# Mutations in a minibinder against phosphoglycerate mutase

The target is 2,3-diphosphoglycerate-dependent phosphoglycerate mutase from Actinomycetota.

Target sequence: MSRIVLLRHAHSTANLKNVLAGRTEGIALSSKGENQAAELVERIGKTRFDAVVVSPIQRCSQTIAPWLATYGNGIVPRVDEGFSEVDYGTWTGKSLAVLQRNKLWKIVQEHPSQMVFPQGESLMEMQSRAIASFHRVNELKGKSPRLIVSHGDVIKSIVAHVLGMHLDEFQRLVIEPASMTVIETQNGISRLISFNDQKSIISGKESKGSFALGGSTGNRA

Starting binder sequence: MLDNLLKYANLETEEEEKELRKLFKEEYEKRKGSSKNKNKVKIKTFFAVRRILSEKHGRSFHFVIR

Predicted starting complex, target first:
């Protein structure tokens, strides 16, 4: 049996500004994201992992480094490009408001399997590499869980695969910053055990969901 | 914990490390009574220090894993 915890990086300054960060270098966690990263130390706690696998994108490192520093003695984290953010090509760095007016926006929302980001990659290519890396993590020896730190769209594409959901439907899934999703695999069968698990309690705040790229939404209820 | 956090710091020189350690000590003193959870205070202090240094030097001092 293999247990994998998929962690979406914490809230970033790009999330705050509603900008499609993609693979832009140097994006910091927002103040909210820094709090989320600090809280993850307790949310994860002394959990023993056989592996900690991190996207090469720095905000994923920023999210998990506090936990590694507190409880990660003896763990050497690994970088896996298969869990990297989508290469959004020429869309990188643009505001979501501008991108929502792009003629390809409807394809991203309704037909993701047909989406190719100009000068970037396709969403099908992203899913293919994510699934390949996910299977390699499943094949590791040991009885302890494994932690993967990655991005909203990447995690959604893995969950869609596990559930037999066509990629064109994956925008129905919501993965929030700093959320944990748990998948267990036994005898080649993967089961979604927990989805989009956040410690936060909605207390007097309202949120309005909207379709977004990169897995981010606005506030939520 | 600071030494462990520094494993993942994006530091380029010994002078940057010395500056970071000095600033961390100063900023931690301001915050150490704010919570009984010493690790949480240290982590928040480290984020604050990295934000200050990033602004001062015009480059990212954020965590990196290689």
């Amino acid at each position: 049996m293999s247990r994998i915890v998929l962690l979406r990086h914490a809230h970033s300054t790009a999330n705050l500004k509603n900008v499609l960060a993609g693979r832009t270098e140097g994006i910091a966690l927002s103040s909210k994201g820094e709090n989320q990263a600090a809280e993850l130390v307790e949310r994860i706690g002394k959990t023993r992992f056989d592996a900690v696998v991190v996207s090469p994108i720095q905000r994923c490192s920023q999210t998990i480094a506090p936990w590694l520093a507190t409880y990660g003695n003896g763990i050497v984290p690994r970088v896996d490009e298969g869990f990297s953010e989508v290469d959004y090509g020429t869309w990188t760095g643009k505001s979501l408001a501008v991108l929502q007016r792009n003629k390809l926006w409807k394809i991203v929302q309704e037909h993701p399997s047909q989406m190719v980001f100009p000068q970037g990659e396709s969403l099908m290519e992203m899913q293919s590499r994510a699934i390949a890396s996910f299977h390699r993590v499943n094949e590791l020896k040991g009885k302890s869980p494994r932690l993967i730190v990655s991005h909203g769209d990447v995690i959604k594409s893995i969950v869609a695969h596990v559930l037999g959901m066509h990629l064109d439907e994956f925008q129905r899934l919501v993965i929030e910053p700093a959320s944990m999703t748990v998948i267990e695999t036994q005898n080649g069968i993967s089961r979604l055990i927990s989805f989009n698990d956040q410690k936060s309690i909605i207390s007097g705040k309202e949120s309005k969901g909207s379709f977004a790229l990169g897995g981010s939404t606005g506030n939520r209820a | 914990m600071l030494d462990n956090l520094l494993k993942y710091a994006n530091l380029e020189t010994e002078e940057e490390e010395k500056e970071l350690r000095k600033l961390f000590k100063e900023e931690y003193e301001k915050r150490k009574g704010s919570s009984k959870n010493k690790n949480k205070v240290k982590i928040k202090t480290f984020f604050a220090v990295r934000r200050i240094l990033s602004e001062k030097h015009g480059r990212s001092f954020h965590f990196v894993i290689r």

All structures and binding effects here are computed, not measured, and may be mistaken.

## Phe47Arg

Phe47, in the binder's third helix, packs against target Leu29, Glu34, Ala37 and Pro66. Phe47Arg is flagged for a large predicted loss of affinity. The variant has no reliable docked position, plausibly because a flexible, charged side chain cannot replace a ring on this mostly nonpolar patch.

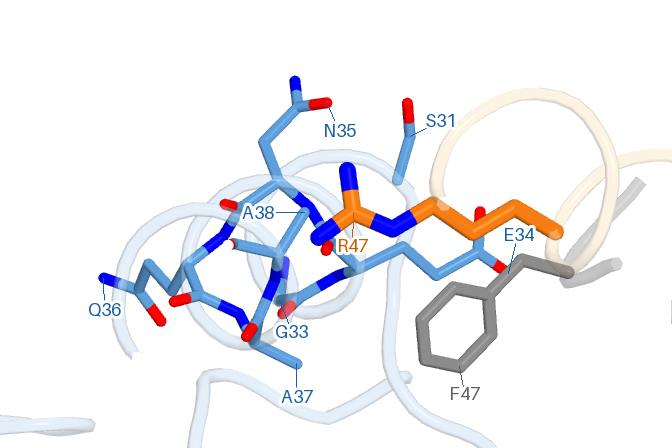
Phe47Arg laid onto the parent's pose near target Glu34, Ala37 and Ala38, with the old side chain gray, the new one orange and target residues blue. The close-ups each come from a single predicted structure, whose polar contacts are dashed; the text goes by what most predictions agree on, which may be fewer bonds.

## Phe47Asn

The same binder ring, covering target Leu29 and Pro66, becomes a small amide. Predicted binding after Phe47Asn is far worse than that of the parent sequence, here still the starting design. The placement is again uncertain. Asparagine is neutral, so lost nonpolar bulk probably matters even without added charge.

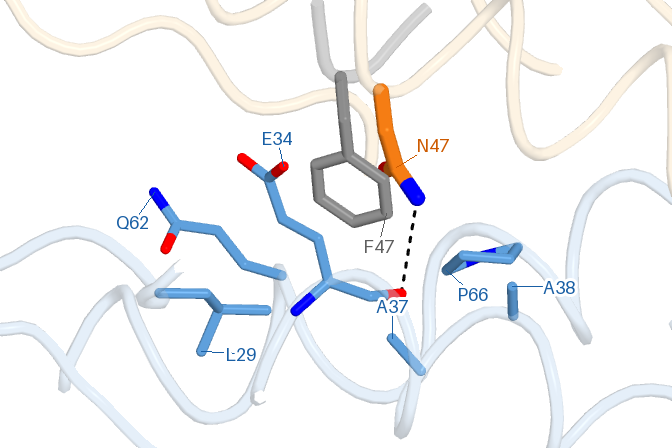
Phe47Asn with target Leu29, Glu34, Ala37 and Pro66.

## Asn39Met, Lys44Ile and Phe47Glu

In the third helix, binder Asn39 grazes target Thr70, Lys44 grazes target Asn35 and Ala38, and Phe47 covers its patch. The computed reading is a probable large loss of affinity. No dependable complex emerges. An acid beside target Glu34 is a natural suspect, but the mutations are not separated.

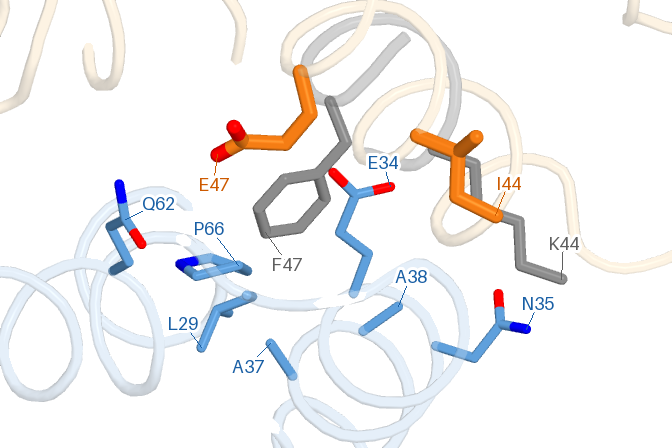
Phe47Glu and Lys44Ile with target Leu29, Glu34, Asn35, Ala38 and Pro66.

## Leu5Phe, Lys40Tyr and Arg66Leu

Leu5, in the binder's first helix, rests on target Ala69. Binder Lys40 only brushes target Ala38 and Glu39, as the terminal Arg66 does target Val79. There is reason to expect that these mutations together make binding much weaker. Without a trustworthy pose, contacts cannot explain the loss.

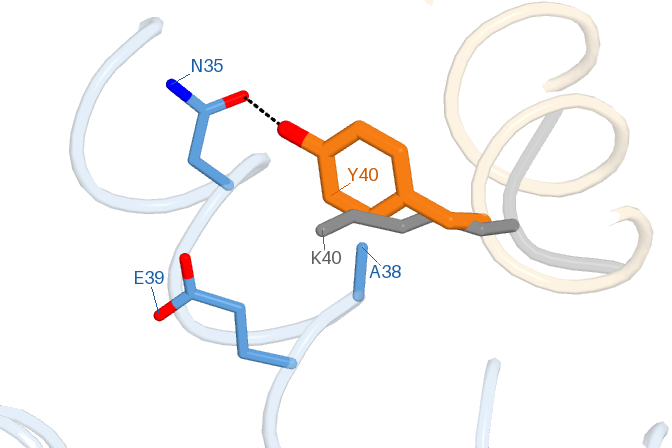
Lys40Tyr with target Asn35, Ala38 and Glu39.

## Lys44Leu

Binder Lys44 makes only marginal contact with Asn35 and Ala38 on a target helix. The complex bearing Lys44Leu is predicted to be tighter than that of the parent sequence. Leucine packs against target Glu34, Asn35 and Ala38, and its compact, nonpolar side chain may cover this surface better, although binder Asn37 loses its hydrogen bond to target Glu42. This variant becomes the parent sequence.

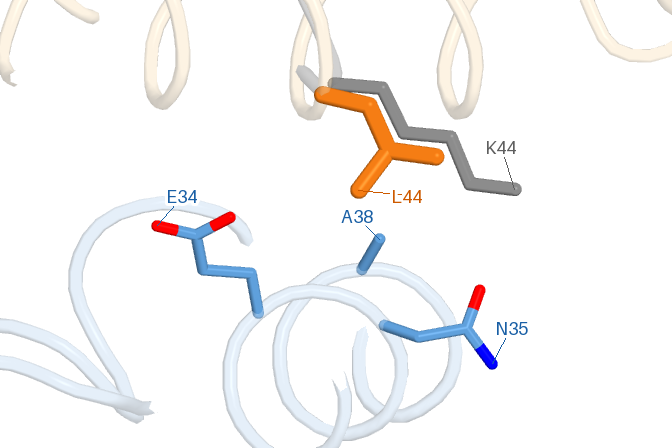
Lys44Leu with target Glu34, Asn35 and Ala38.

## Phe47His

The binder is changed by Phe47His, placing a smaller, polar ring where phenylalanine meets target Leu29, Glu34, Ala37 and Pro66. What follows in the prediction is impaired binding. Histidine retains only the Glu34 contact. Binder His62 also lets go of target Ala28, Gln58 and Gln62, while binder Asn39 gains a hydrogen bond to target Glu42. A ring alone seems insufficient without phenylalanine's size and hydrophobicity.

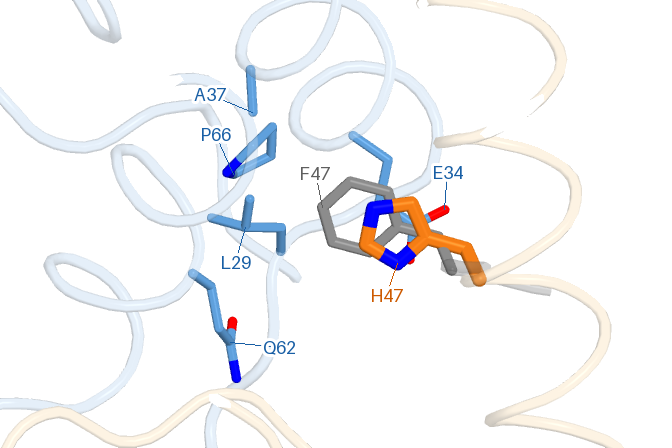
Phe47His with target Leu29, Glu34, Ala37 and Pro66.

## Asn4Arg, Arg50Ser and Phe63Leu

Binder Asn4 packs on target Ala69 and hydrogen-bonds to its backbone, while Arg50 forms a salt bridge with target Glu34. Phe63, in the binder's C-terminal loop, lies against target Gln62, Ala65 and Pro66, with a backbone hydrogen bond to target Gln58. The set is flagged for a large predicted gain in affinity.

Arg4 stays on target Ala69 but bonds to the backbone of target Thr70. Ser50 has no persistent contact, and Leu63 keeps only target Gln62 and Ala65. Binder Lys40 now packs on target Ala38, and Phe47 reaches target Gln62. The third helix may sit better, but this variant alone cannot assign credit. All three mutations join Leu44 in the parent sequence.

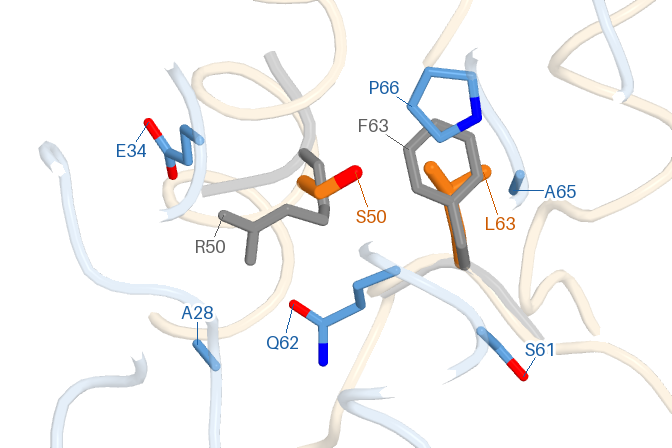
Phe63Leu and Arg50Ser with target Glu34, Gln62, Ala65 and Pro66.

## Phe47Lys

Binder Phe47 now contacts target Leu29, Glu34, Ala37, Gln62 and Pro66. Modelled binding after Phe47Lys falls far below that of the parent sequence. Lysine abandons the patch and hydrogen-bonds to target Asn35. Binder Leu5 and Lys40 lose their contacts, while binder Tyr8 and Asn39 find new ones. Polar bonds apparently do not compensate for the missing hydrophobic anchor.

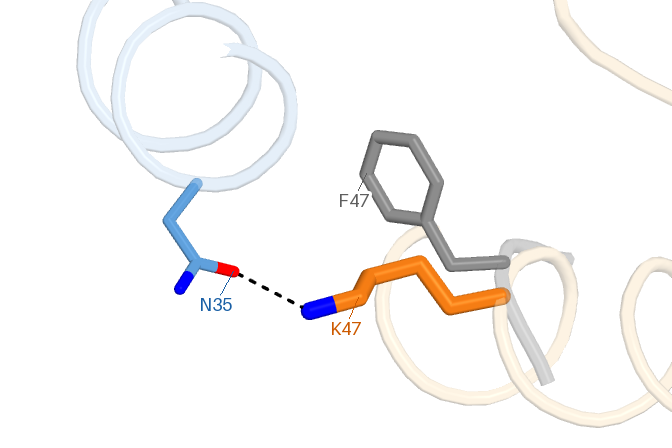
Phe47Lys with target Asn35, the parent binder laid onto the variant's pose.

## Asn10His

Asn10, in a binder loop, lies just within reach of target Gln58. The computed reading of Asn10His is probably no real difference in affinity. Histidine makes the same glancing contact, suggesting a peripheral position. The mutation is not retained.

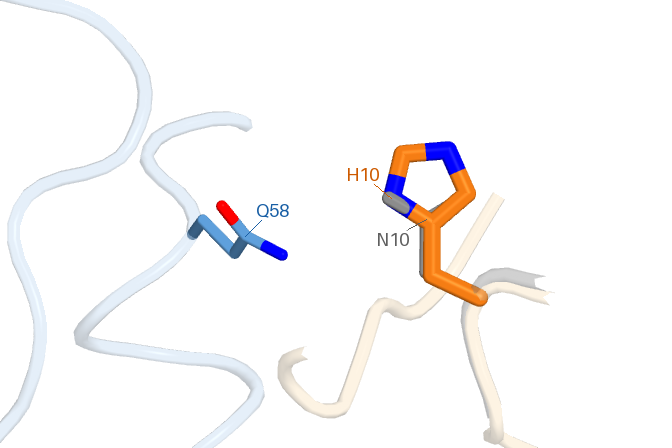
Asn10His with target Gln58.

## Leu5Tyr, Leu44Tyr and His62Tyr

Binder Leu5 touches target Ala69, and Leu44 touches target Glu34, Asn35 and Ala38. Binder His62 packs on target Ala28 and Gln62, with a backbone hydrogen bond to target Gln58. The three tyrosines are expected to make binding much weaker.

Tyr5 adds target Pro66, Tyr44 adds a hydrogen bond to target Asn35, and Tyr62 packs on target Gln58 instead of bonding to it. However, binder Tyr8 leaves target Ala65, and Lys40 loses target Ala38 and its salt bridge to target Glu39. The larger rings may displace their neighbors, though none can be singled out.

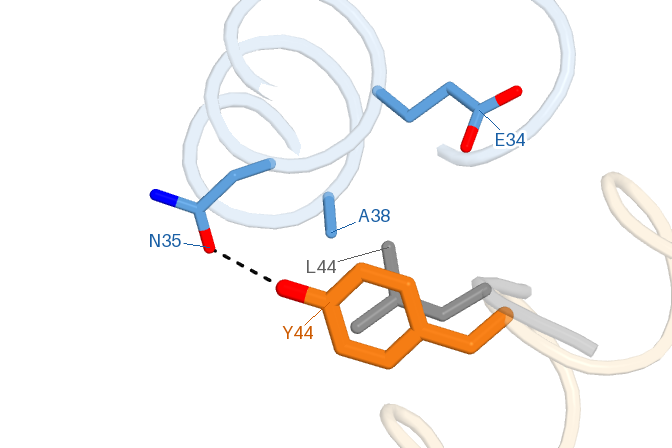
Leu44Tyr with target Glu34, Asn35 and Ala38.

## Arg4Asn, Leu44Lys and Leu63Phe

These mutations restore starting residues where binder Arg4 meets target Ala69 and Thr70, Leu44 meets target Glu34, Asn35 and Ala38, and Leu63 meets target Gln62 and Ala65. The predicted complex is likely about as tight as that of the parent sequence, which is kept.

Asn4 and Phe63 recover their original contacts, and Lys44 packs on and hydrogen-bonds to target Asn35. This variant differs from the starting design only by Arg50Ser, so that mutation probably supplies much of the accumulated predicted gain. The contacts do not explain why removing a salt bridge should help.

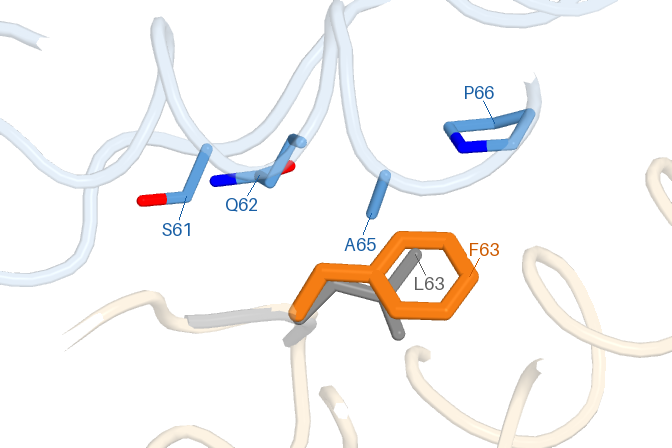
Leu63Phe with target Ser61, Gln62, Ala65 and Pro66.

## Leu63Met

The binder is changed by Leu63Met, where leucine lies against target Gln62 and Ala65. No net effect on binding is predicted. Methionine packs on target Ala65 and Pro66, and binder His62 gains a hydrogen bond to target Gln62. The site appears to accept differently shaped hydrophobic residues. Leucine stays.

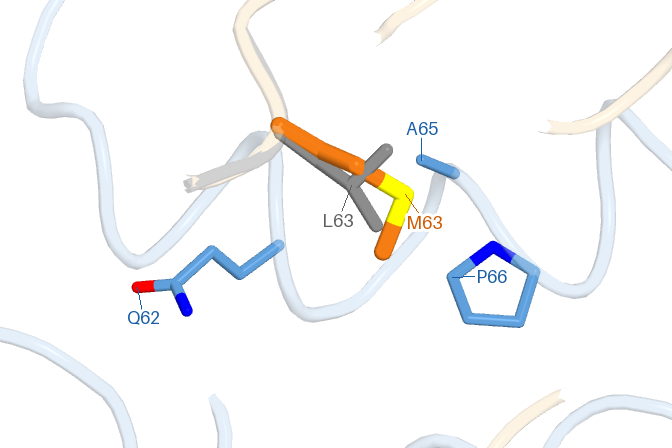
Leu63Met with target Gln62, Ala65 and Pro66.

## Arg51Tyr

Arg51, in the binder's third helix, forms a salt bridge with target Glu34. Arg51Tyr is flagged for a steep predicted drop in affinity. The variant cannot be placed with confidence. Tyrosine has no positive charge, and this pairing may be needed to hold the helix in position.

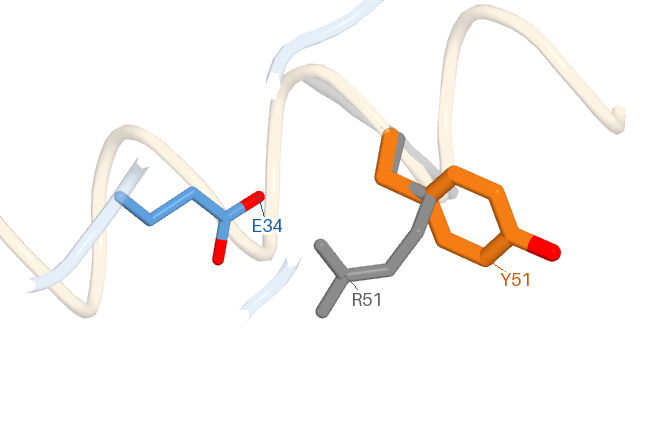
Arg51Tyr laid onto the parent's pose, with target Glu34.

## Leu5Glu, Arg51Lys and Ser60Ala

Binder Leu5 rests on target Ala69, Arg51 pairs with target Glu34, and Ser60, in a loop, hydrogen-bonds to target Gln58. Computed binding after these mutations is far worse than that of the parent sequence. No well-defined pose results. Charging a nonpolar contact, shortening the cation and removing a hydroxyl could each contribute, so lysine's suitability at position 51 remains open.

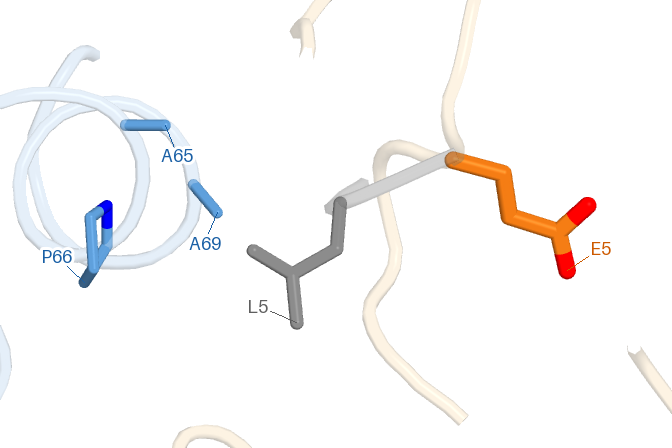
Leu5Glu with target Ala65, Pro66 and Ala69.

## Leu5Arg

Here only binder Leu5, the partner of target Ala69, is replaced. The modelled reading is a probable large loss of affinity. The binder shifts, with Arg5 packing on target Gly74 and bonding to the backbone of target Ile75. Binder Leu2, Asp3 and Leu6 take over target Ala69, while Tyr8 loses target Ala65 and Leu68. Leucine probably helps keep the first helix in register.

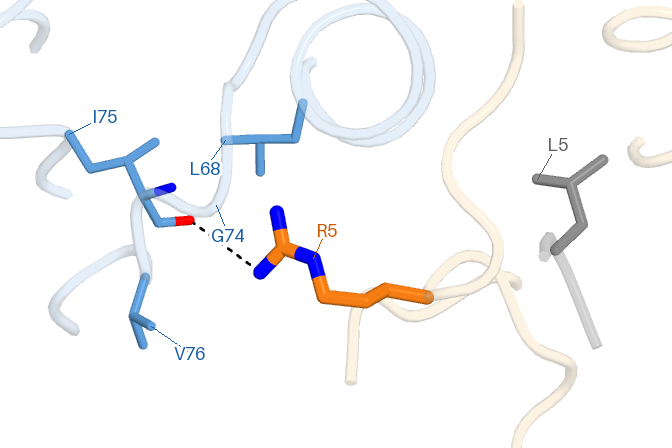
Leu5Arg with target Leu68, Gly74 and Ile75, the parent binder laid onto the variant's pose.

## Thr13Ser, Lys40Phe and Leu63Lys

Binder Thr13, in a loop, has no lasting target contact. Binder Lys40 packs on target Ala38 and pairs with target Glu39, and Leu63 touches target Gln62 and Ala65. There is reason to expect much weaker binding from this variant. It docks differently, with Phe40 on target Ala65 and Pro66, and neither Ser13 nor Lys63 steadily engaged. Exchanging charged and hydrophobic character at positions 40 and 63 may drive the rearrangement, but neither change is isolated.

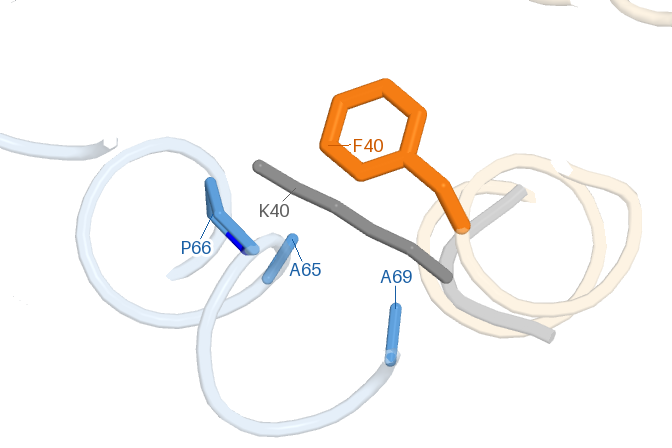
Lys40Phe with target Ala65, Pro66 and Ala69, the parent binder laid onto the variant's pose.

## The resulting design

The best design carries Asn4Arg, Lys44Leu, Arg50Ser and Phe63Leu. It is predicted to bind far better than the starting design, with a confidently modelled interface.

Final binder sequence: MLDRLLKYANLETEEEEKELRKLFKEEYEKRKGSSKNKNKVKILTFFAVSRILSEKHGRSFHLVIR

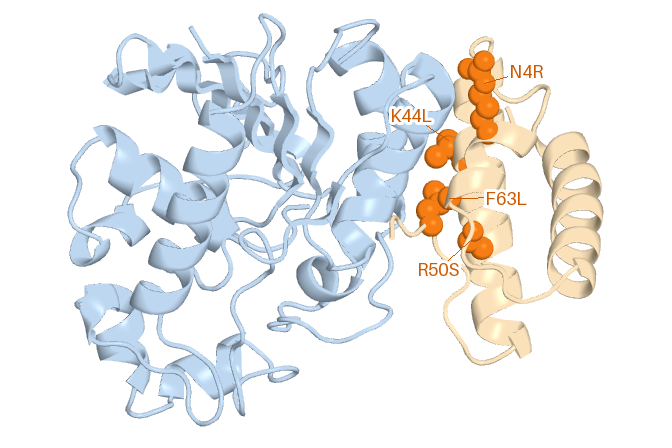
The whole final complex, with the target pale blue, the binder pale orange and side chains that differ from the start as orange spheres.

## What the target wants from a binder

The predictions favor phenylalanine at binder position 47, covering target Leu29, Ala37 and Pro66, with Ile43 packing nearby. They also favor Arg51 opposite target Glu34, and Leu5 on target Ala69, supported by binder Tyr8 on target Ala65 and Leu68. At binder position 50, serine is preferred to a second arginine facing target Glu34.

Binder Lys40 pairs with target Glu39, while binder Ser60, His62 and Ile65 hold the C-terminal loop against target Gln58, Ser61 and Gln62, although none of these is tested alone. Binder position 63 accepts leucine, methionine or phenylalanine, and positions 4 and 10 appear tolerant. Leucine at position 44 helps in the starting background but seems dispensable alongside Ser50.

The predictions argue against polar or charged residues at binder position 47, arginine at position 5, tyrosine at position 51, and adding several bulky rings to the interface at once.